Target, a PAAR domain-containing protein: MKAAILIGDKTDHGGVVTQVDQTFIIDGKAVHVAGMQHFCPKCRTIVTAIAGSQSLIINNKAMIVAGDKASCGATFISTQNLLVRE

Starting binder, a 92-residue minibinder: DIHIVLPRRFSEEFRRDPEAFLRFFSRNLDNLDRLVERGELSEKKKQSFLDIMAHILFNYRRQGKDTPEARRLLRRFKRVAKKHGYDDWRLR

The site combines a target strand around Leu83 to Arg85 with nearby loops carrying Phe24 to Asp27 and Ser53 to Asn59. The binder's first strand pairs with the target strand, while its third helix lies against target Phe24, Ile26, Leu82 and Leu83. All structures and outcomes here come from computational prediction, and none is an experimental measurement. Each step alters the working design, the best one so far, and is compared with it.

## Step 1: position 10

The change is Phe10 to Met, in the binder's first helix, where the ring rests on target Ser55. It is expected to hurt badly. The variant has no reliable predicted placement on the target, and that lone contact does not explain why.

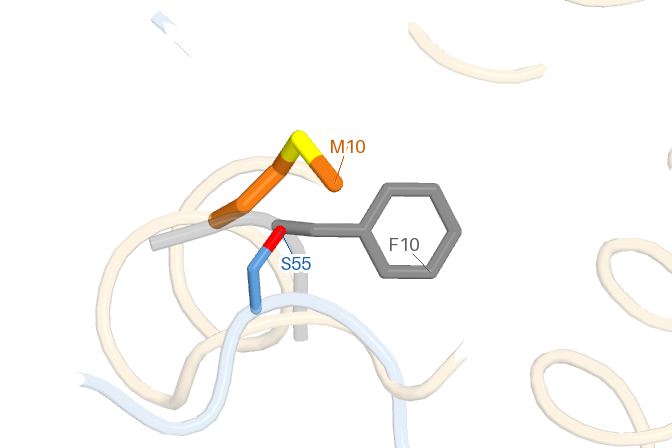
Phe10 to Met beside target Ser55, with the old side chain gray, the new one orange and target residues blue. These views use one predicted model apiece and draw its polar contacts as dashes; the description keeps to bonds found in a majority of the models.

## Step 2: position 8

Binder Arg8, a loop residue with a backbone hydrogen bond to target Ser53, becomes Val. This is predicted to be very harmful, leaving no dependable binding pose. A short, branched side chain may suit this loop poorly.

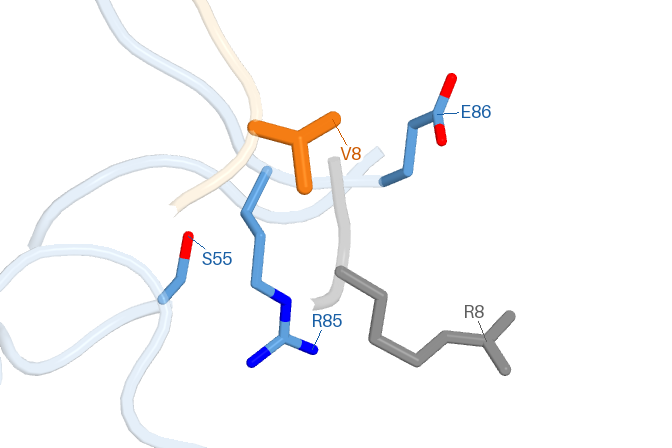
Arg8 to Val, with target Ser55, Arg85 and Glu86.

## Step 3: position 3

The binder's His3 changes to Gln. The histidine sits just before the first strand, against target Leu82. The variant is expected to be a much stronger binder and becomes the working design.

Gln3 hydrogen bonds to both the backbone and side chain of target Asn81 and touches target Val84. Its flexible amide probably secures this end of the paired strands. Elsewhere, binder Ser11 and Arg62 gain hydrogen bonds to target Ser55 and Asn59, respectively, and binder Ile56 meets target Phe24.

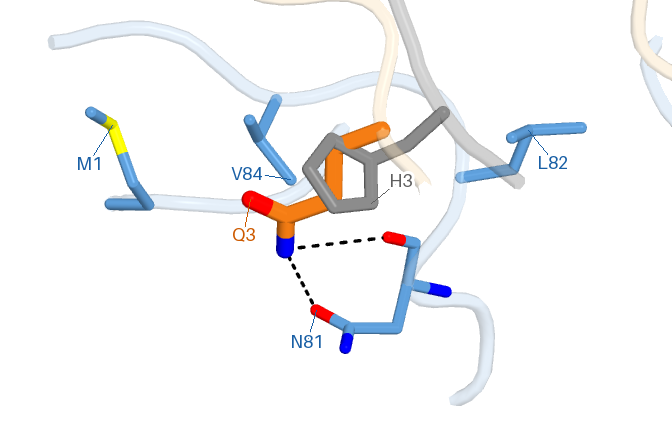
His3 to Gln, with target Asn81, Leu82 and Val84.

## Step 4: position 51

Asp51, in the binder's third helix, only grazes target Ile25 and is changed to Gly. A much weaker binder is expected, and no clear pose emerges. With so little contact at stake, the likelier cause is glycine's tendency to destabilize helices.

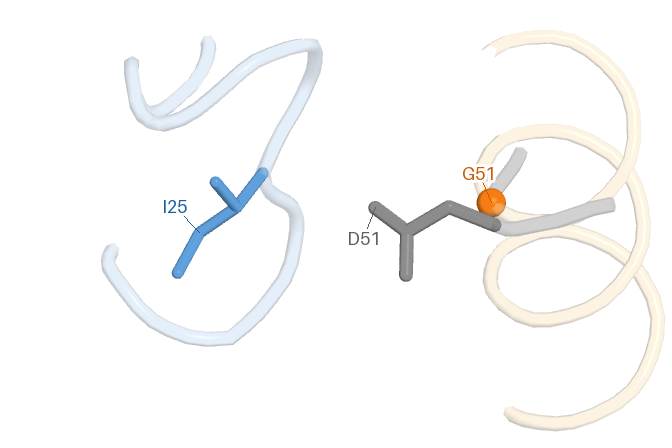
Asp51 to Gly near target Ile25.

## Step 5: position 45

Lys45 to Trp replaces a residue of the binder's third helix that leans on target Leu82. The change is predicted to be very harmful, and the model cannot place the variant with confidence. A bulky, rigid ring may be hard to accommodate here.

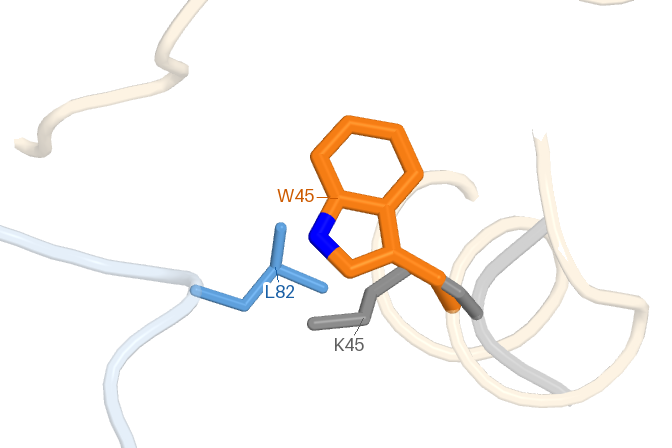
Lys45 to Trp near target Leu82.

## Step 6: positions 5, 52 and 62

The binder takes Val5 to Ala, Ile52 to Val and Arg62 to Glu. Val5 touches target Met1, Val84 and Glu86; Ile52 sits against target Ile26, Leu82 and Leu83; and Arg62 hydrogen bonds to target Asn59.

Together they are expected to hurt severely, and the pose becomes uncertain. Two hydrophobic side chains shrink and a charge reverses, so any of them could be responsible.

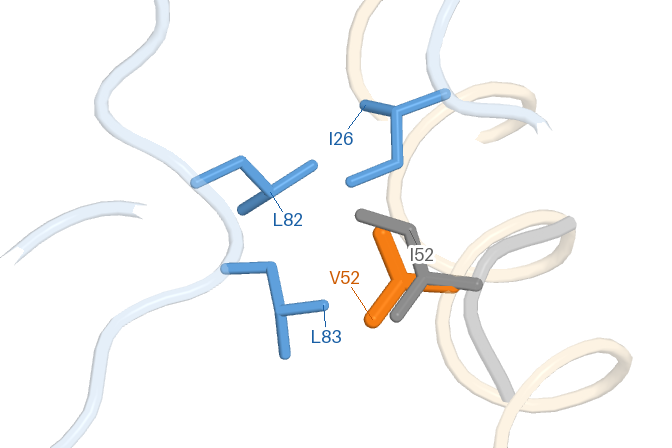
Ile52 to Val, with target Ile26, Leu82 and Leu83.

## Step 7: position 3

Binder Gln3, which hydrogen bonds to target Asn81 and touches target Val84, becomes Trp. The result is expected to be a far weaker binder.

Trp3 lies on target Leu82 and pairs with its backbone, but the Asn81 bonds are gone. Binder Ile52 loses target Leu82 and binder Ile56 loses target Phe24, while a new salt bridge joins binder Lys45 to target Asp27. Since His also trails Gln, this position seems to prefer a slim amide to a ring.

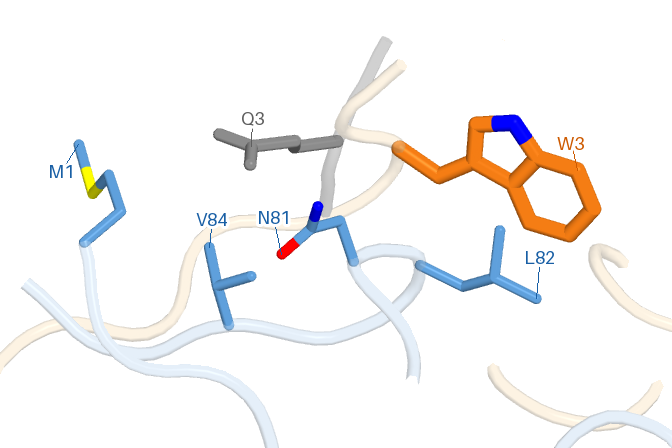
Gln3 to Trp, with target Asn81, Leu82 and Val84.

## Step 8: positions 8, 49 and 51

This step combines Arg8 to Leu, Phe49 to Ser and Asp51 to Glu in the binder. Arg8 has its backbone bond to target Ser53 and lies near the like-charged target Arg85. Phe49 and Asp51 only brush target Leu82 and Ile25, respectively.

The set is predicted to be very harmful, with no trustworthy pose. Losing Phe49 might weaken the binder's own core, but the effects cannot be separated.

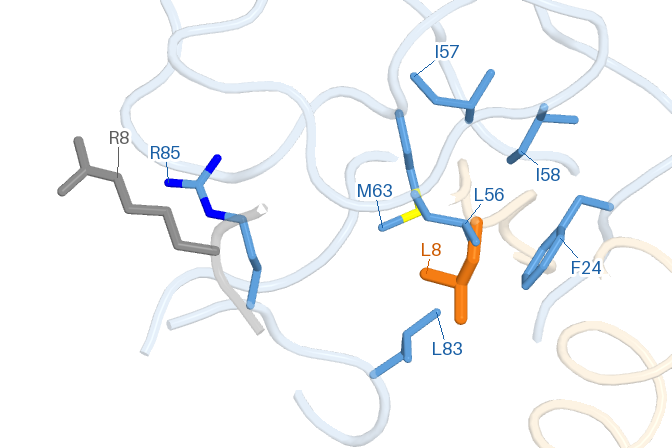
Arg8 to Leu, with target Leu56, Leu83 and Arg85.

## Step 9: position 4

Binder Ile4 changes to Val. Its backbone pairs with target Leu82 and Val84, and its side chain covers target Leu83. This small trim is expected to hurt greatly, and the binder's placement becomes unreliable. Valine suits strands, so the missing carbon may matter for packing against target Leu83.

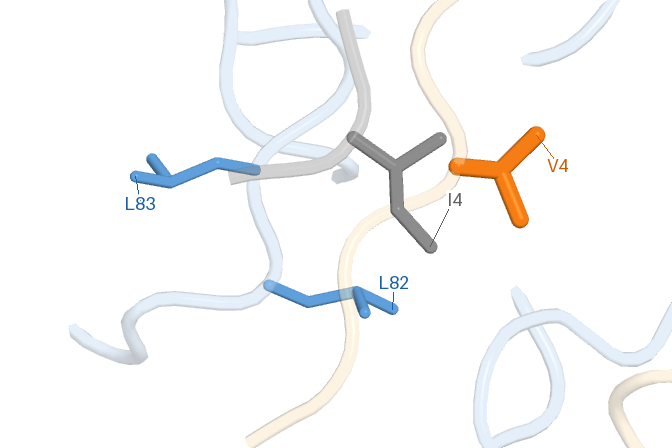
Ile4 to Val, with target Leu82 and Leu83.

## Step 10: position 56

In the binder's third helix, Ile56 rests on target Phe24 and is changed to Val. The prediction is for a much weaker binder with no settled pose. Valine may be too short to reach the target's ring.

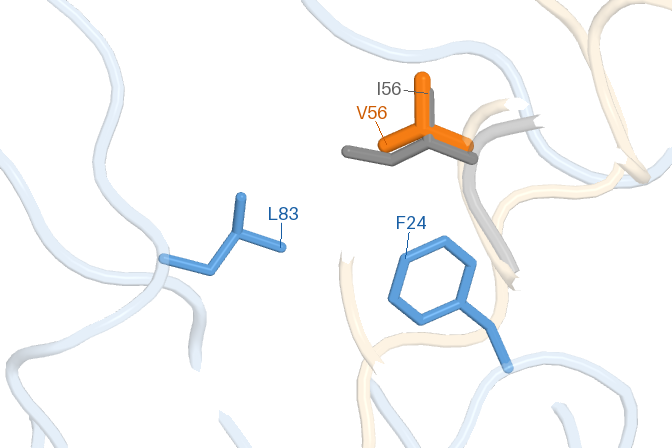
Ile56 to Val, with target Phe24 and Leu83.

## Step 11: positions 4, 8 and 62

The binder changes are Ile4 to Leu, Arg8 to Asp and Arg62 to Tyr. Ile4 pairs with the target strand and covers its Leu83, Arg8 bonds to target Ser53 near target Arg85, and Arg62 bonds to target Asn59.

The combination is expected to hurt badly and yields no convincing pose. No single change can be blamed, though an acid at position 8, which might attract target Arg85, does not rescue the set.

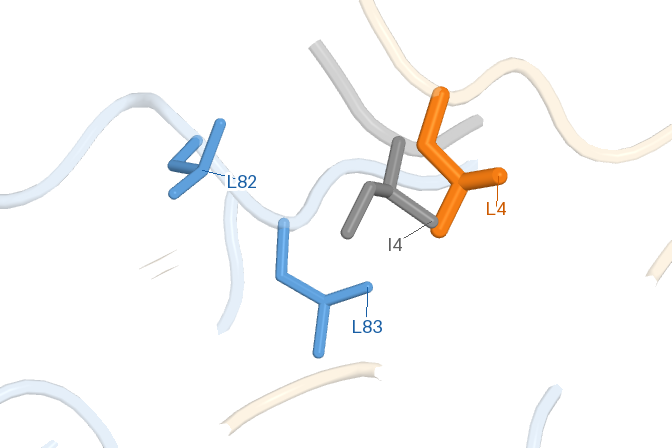
Ile4 to Leu, with target Leu82 and Leu83.

## Step 12: position 6

Binder Leu6 becomes Ile. The leucine nestles among target Leu56, Leu83 and Arg85, and its backbone pairs with target Val84 and Glu86. The change is predicted to be very harmful, leaving the pose in doubt. The two residues are the same size, which suggests that branching next to the backbone fits poorly here.

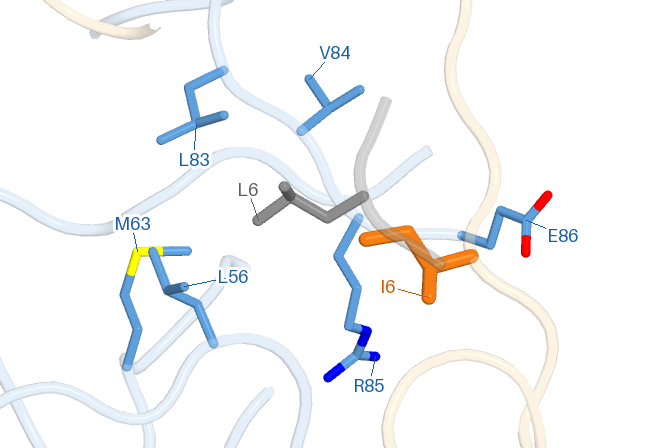
Leu6 to Ile, with target Leu56, Leu83 and Arg85.

## Step 13: position 6

Leu6 to Val alters the same binder residue, seated among target Leu56, Leu83 and Arg85. A far weaker binder is expected, again without a reliable pose. Val branches as Ile does and is shorter, supporting the idea that this spot needs leucine's shape.

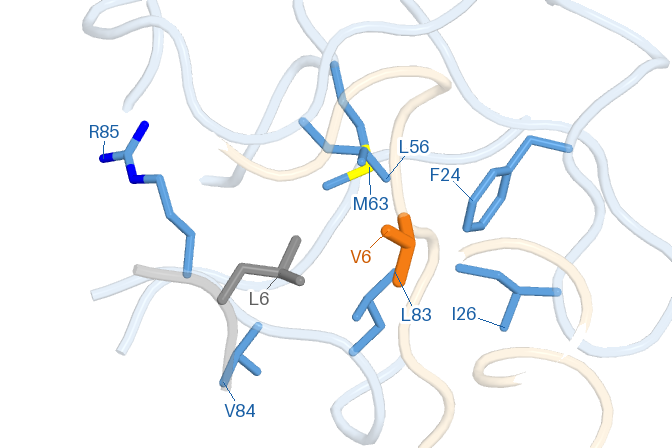
Leu6 to Val, with target Leu56, Leu83 and Arg85.

## Step 14: positions 8, 44 and 56

The binder takes Arg8 to Lys, Lys44 to Arg and Ile56 to Leu. Arg8 bonds to target Ser53 and lies near target Arg85, Lys44 has no consistent contact, and Ile56 touches target Phe24. The trio is expected to help, and all three changes enter the working design.

Lys8 now lies against target Glu86, with a backbone hydrogen bond to it, and Arg44 grazes target Asp27. Binder Leu56 reaches both Phe24 and Leu56 of the target. Binder Arg9 and Phe10 gain contact with target Gln54 and Arg85, respectively, while binder Ser11 leaves target Ile57. Fuller hydrophobic packing may contribute, but no change is tested alone.

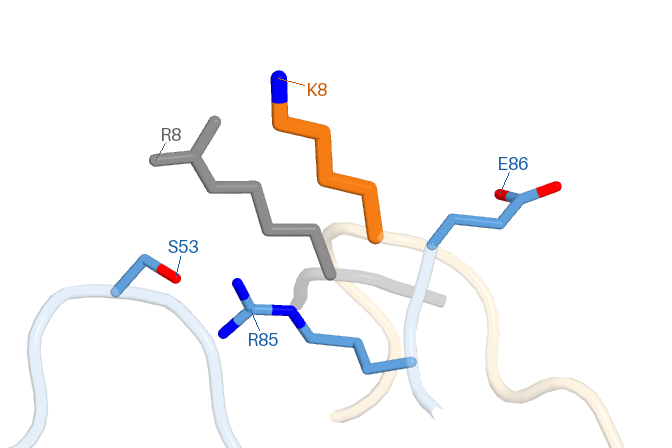
Arg8 to Lys, with target Ser53, Arg85 and Glu86.

## Step 15: position 55

Binder His55, in the third helix, changes to Thr. It touches target Phe24 and Ile25 and hydrogen bonds to the Ile25 backbone. This is predicted to be very harmful.

Thr55 keeps the hydrogen bond and the Phe24 contact but no longer packs against Ile25. Binder Asn59 also loses its bond to target Ile57, although binder Ser11 gains one. The smaller side chain probably covers the target loop less well.

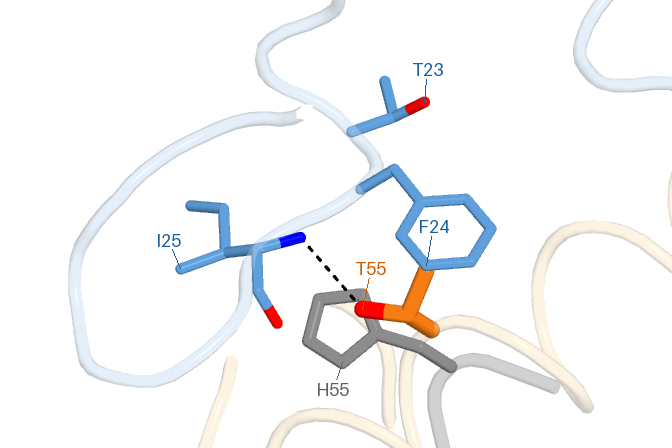
His55 to Thr, with target Phe24 and Ile25.

## Step 16: position 55

His55 to Asn replaces the same binder ring, which lies on target Phe24 and Ile25 and bonds to the latter's backbone. The change is expected to hurt, though less than Thr.

Asn55 likewise keeps the bond and loses the Ile25 packing. Binder residues 8 to 10 give up the contacts gained in step 14, while residues 10 and 11 pair with the target Ser55 backbone. Both replacements suggest that the hydrogen bond alone cannot stand in for the ring.

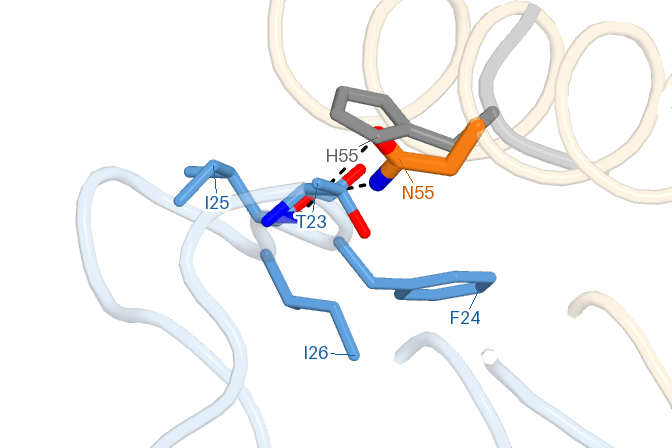
His55 to Asn, with target Phe24 and Ile25.

## Step 17: positions 2, 5 and 63

The binder changes are Ile2 to Leu, Val5 to Gln and Gln63 to Ser. Ile2 skims target Asn81 and Leu82, Val5 touches target Met1, Val84 and Glu86, and Gln63 hydrogen bonds to the target Ile57 backbone. The variant is expected to be a much weaker binder.

The pose shifts. Leu2 settles on target Leu82, but Gln5 loses target Glu86, Ser63 has no lasting contact, and binder residues 8 to 10 shed contacts. Ser may be too short to reach Ile57, though the cause is not isolated.

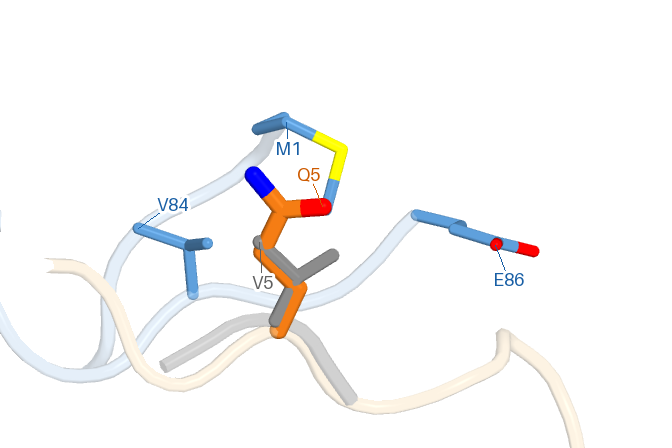
Val5 to Gln, with target Met1, Val84 and Glu86.

## Step 18: position 10

Binder Phe10, now touching target Ser55, Leu56 and Arg85, becomes Ala. The change is predicted to be helpful and joins the working design.

Ala10 still touches target Ser55 and pairs with its backbone, while binder Ser11 pairs with target Gln54. Binder Lys8 trades target Glu86 for Ser53 and Arg85, and binder Arg9 leaves target Gln54. A small side chain probably lets the two backbones approach, which the long Met of step 1, tried in an earlier design, may not allow.

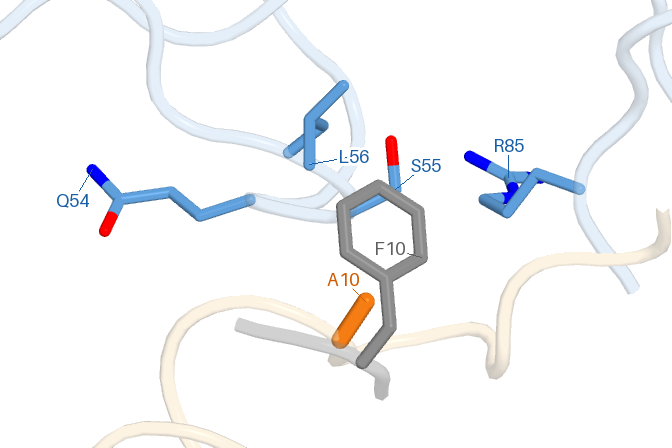
Phe10 to Ala, with target Gln54, Ser55, Leu56 and Arg85.

## Step 19: position 45

Lys45 to Trp is tried in the current binder, where the lysine has no regular target contact. It is expected to hurt. Trp45 reaches target Leu82, but binder Leu6 loses target Arg85 and binder Ser11 loses a hydrogen bond to target Gln54. The ring may gain its contact by nudging the rest of the interface out of place.

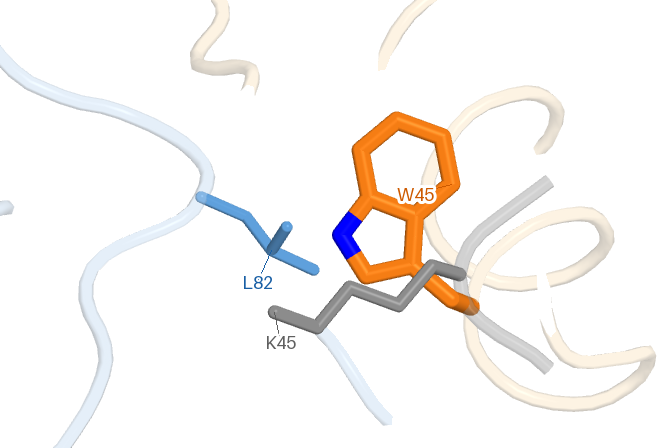
Lys45 to Trp beside target Leu82.

## The resulting design

The best design comes from step 18 and carries His3 to Gln, Arg8 to Lys, Phe10 to Ala, Lys44 to Arg and Ile56 to Leu. It is expected to be a much stronger binder than the start, and its interface is predicted with confidence.

Final binder: DIQIVLPKRASEEFRRDPEAFLRFFSRNLDNLDRLVERGELSERKKQSFLDIMAHLLFNYRRQGKDTPEARRLLRRFKRVAKKHGYDDWRLR

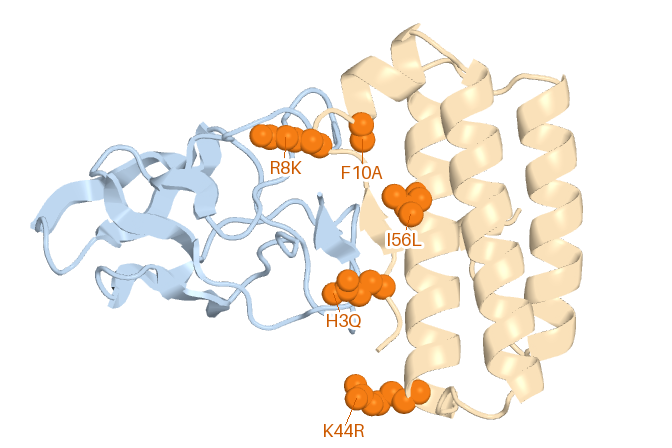
The whole final complex, with the target pale blue, the binder pale orange and the side chains that differ from the start as orange spheres.

## What the target wants

The predictions favor a binder strand paired with target Leu82 to Glu86, with Ile4 over target Leu83 and Leu6 against target Leu56, Leu83 and Arg85. Before that strand, they favor the Gln3 amide bonded to target Asn81. After it, they favor a small Ala10, which appears to let binder residues 10 and 11 pair with target Gln54 and Ser55.

On the binder's third helix, they favor His55 across target Phe24 and Ile25, and a hydrophobic residue larger than Val at position 56. Binder Ile52 adds hydrophobic packing, and binder Asn59, Arg62 and Gln63 hydrogen bond to target Ile57 or Asn59, though their individual importance is untested.

The predictions argue against Val at binder positions 4, 6, 8 or 56, Ile at 6, Met at 10, Trp at 3 or 45, Gly at 51, and Thr or Asn at 55. Close shape matching and backbone pairing appear to count for more than added bulk.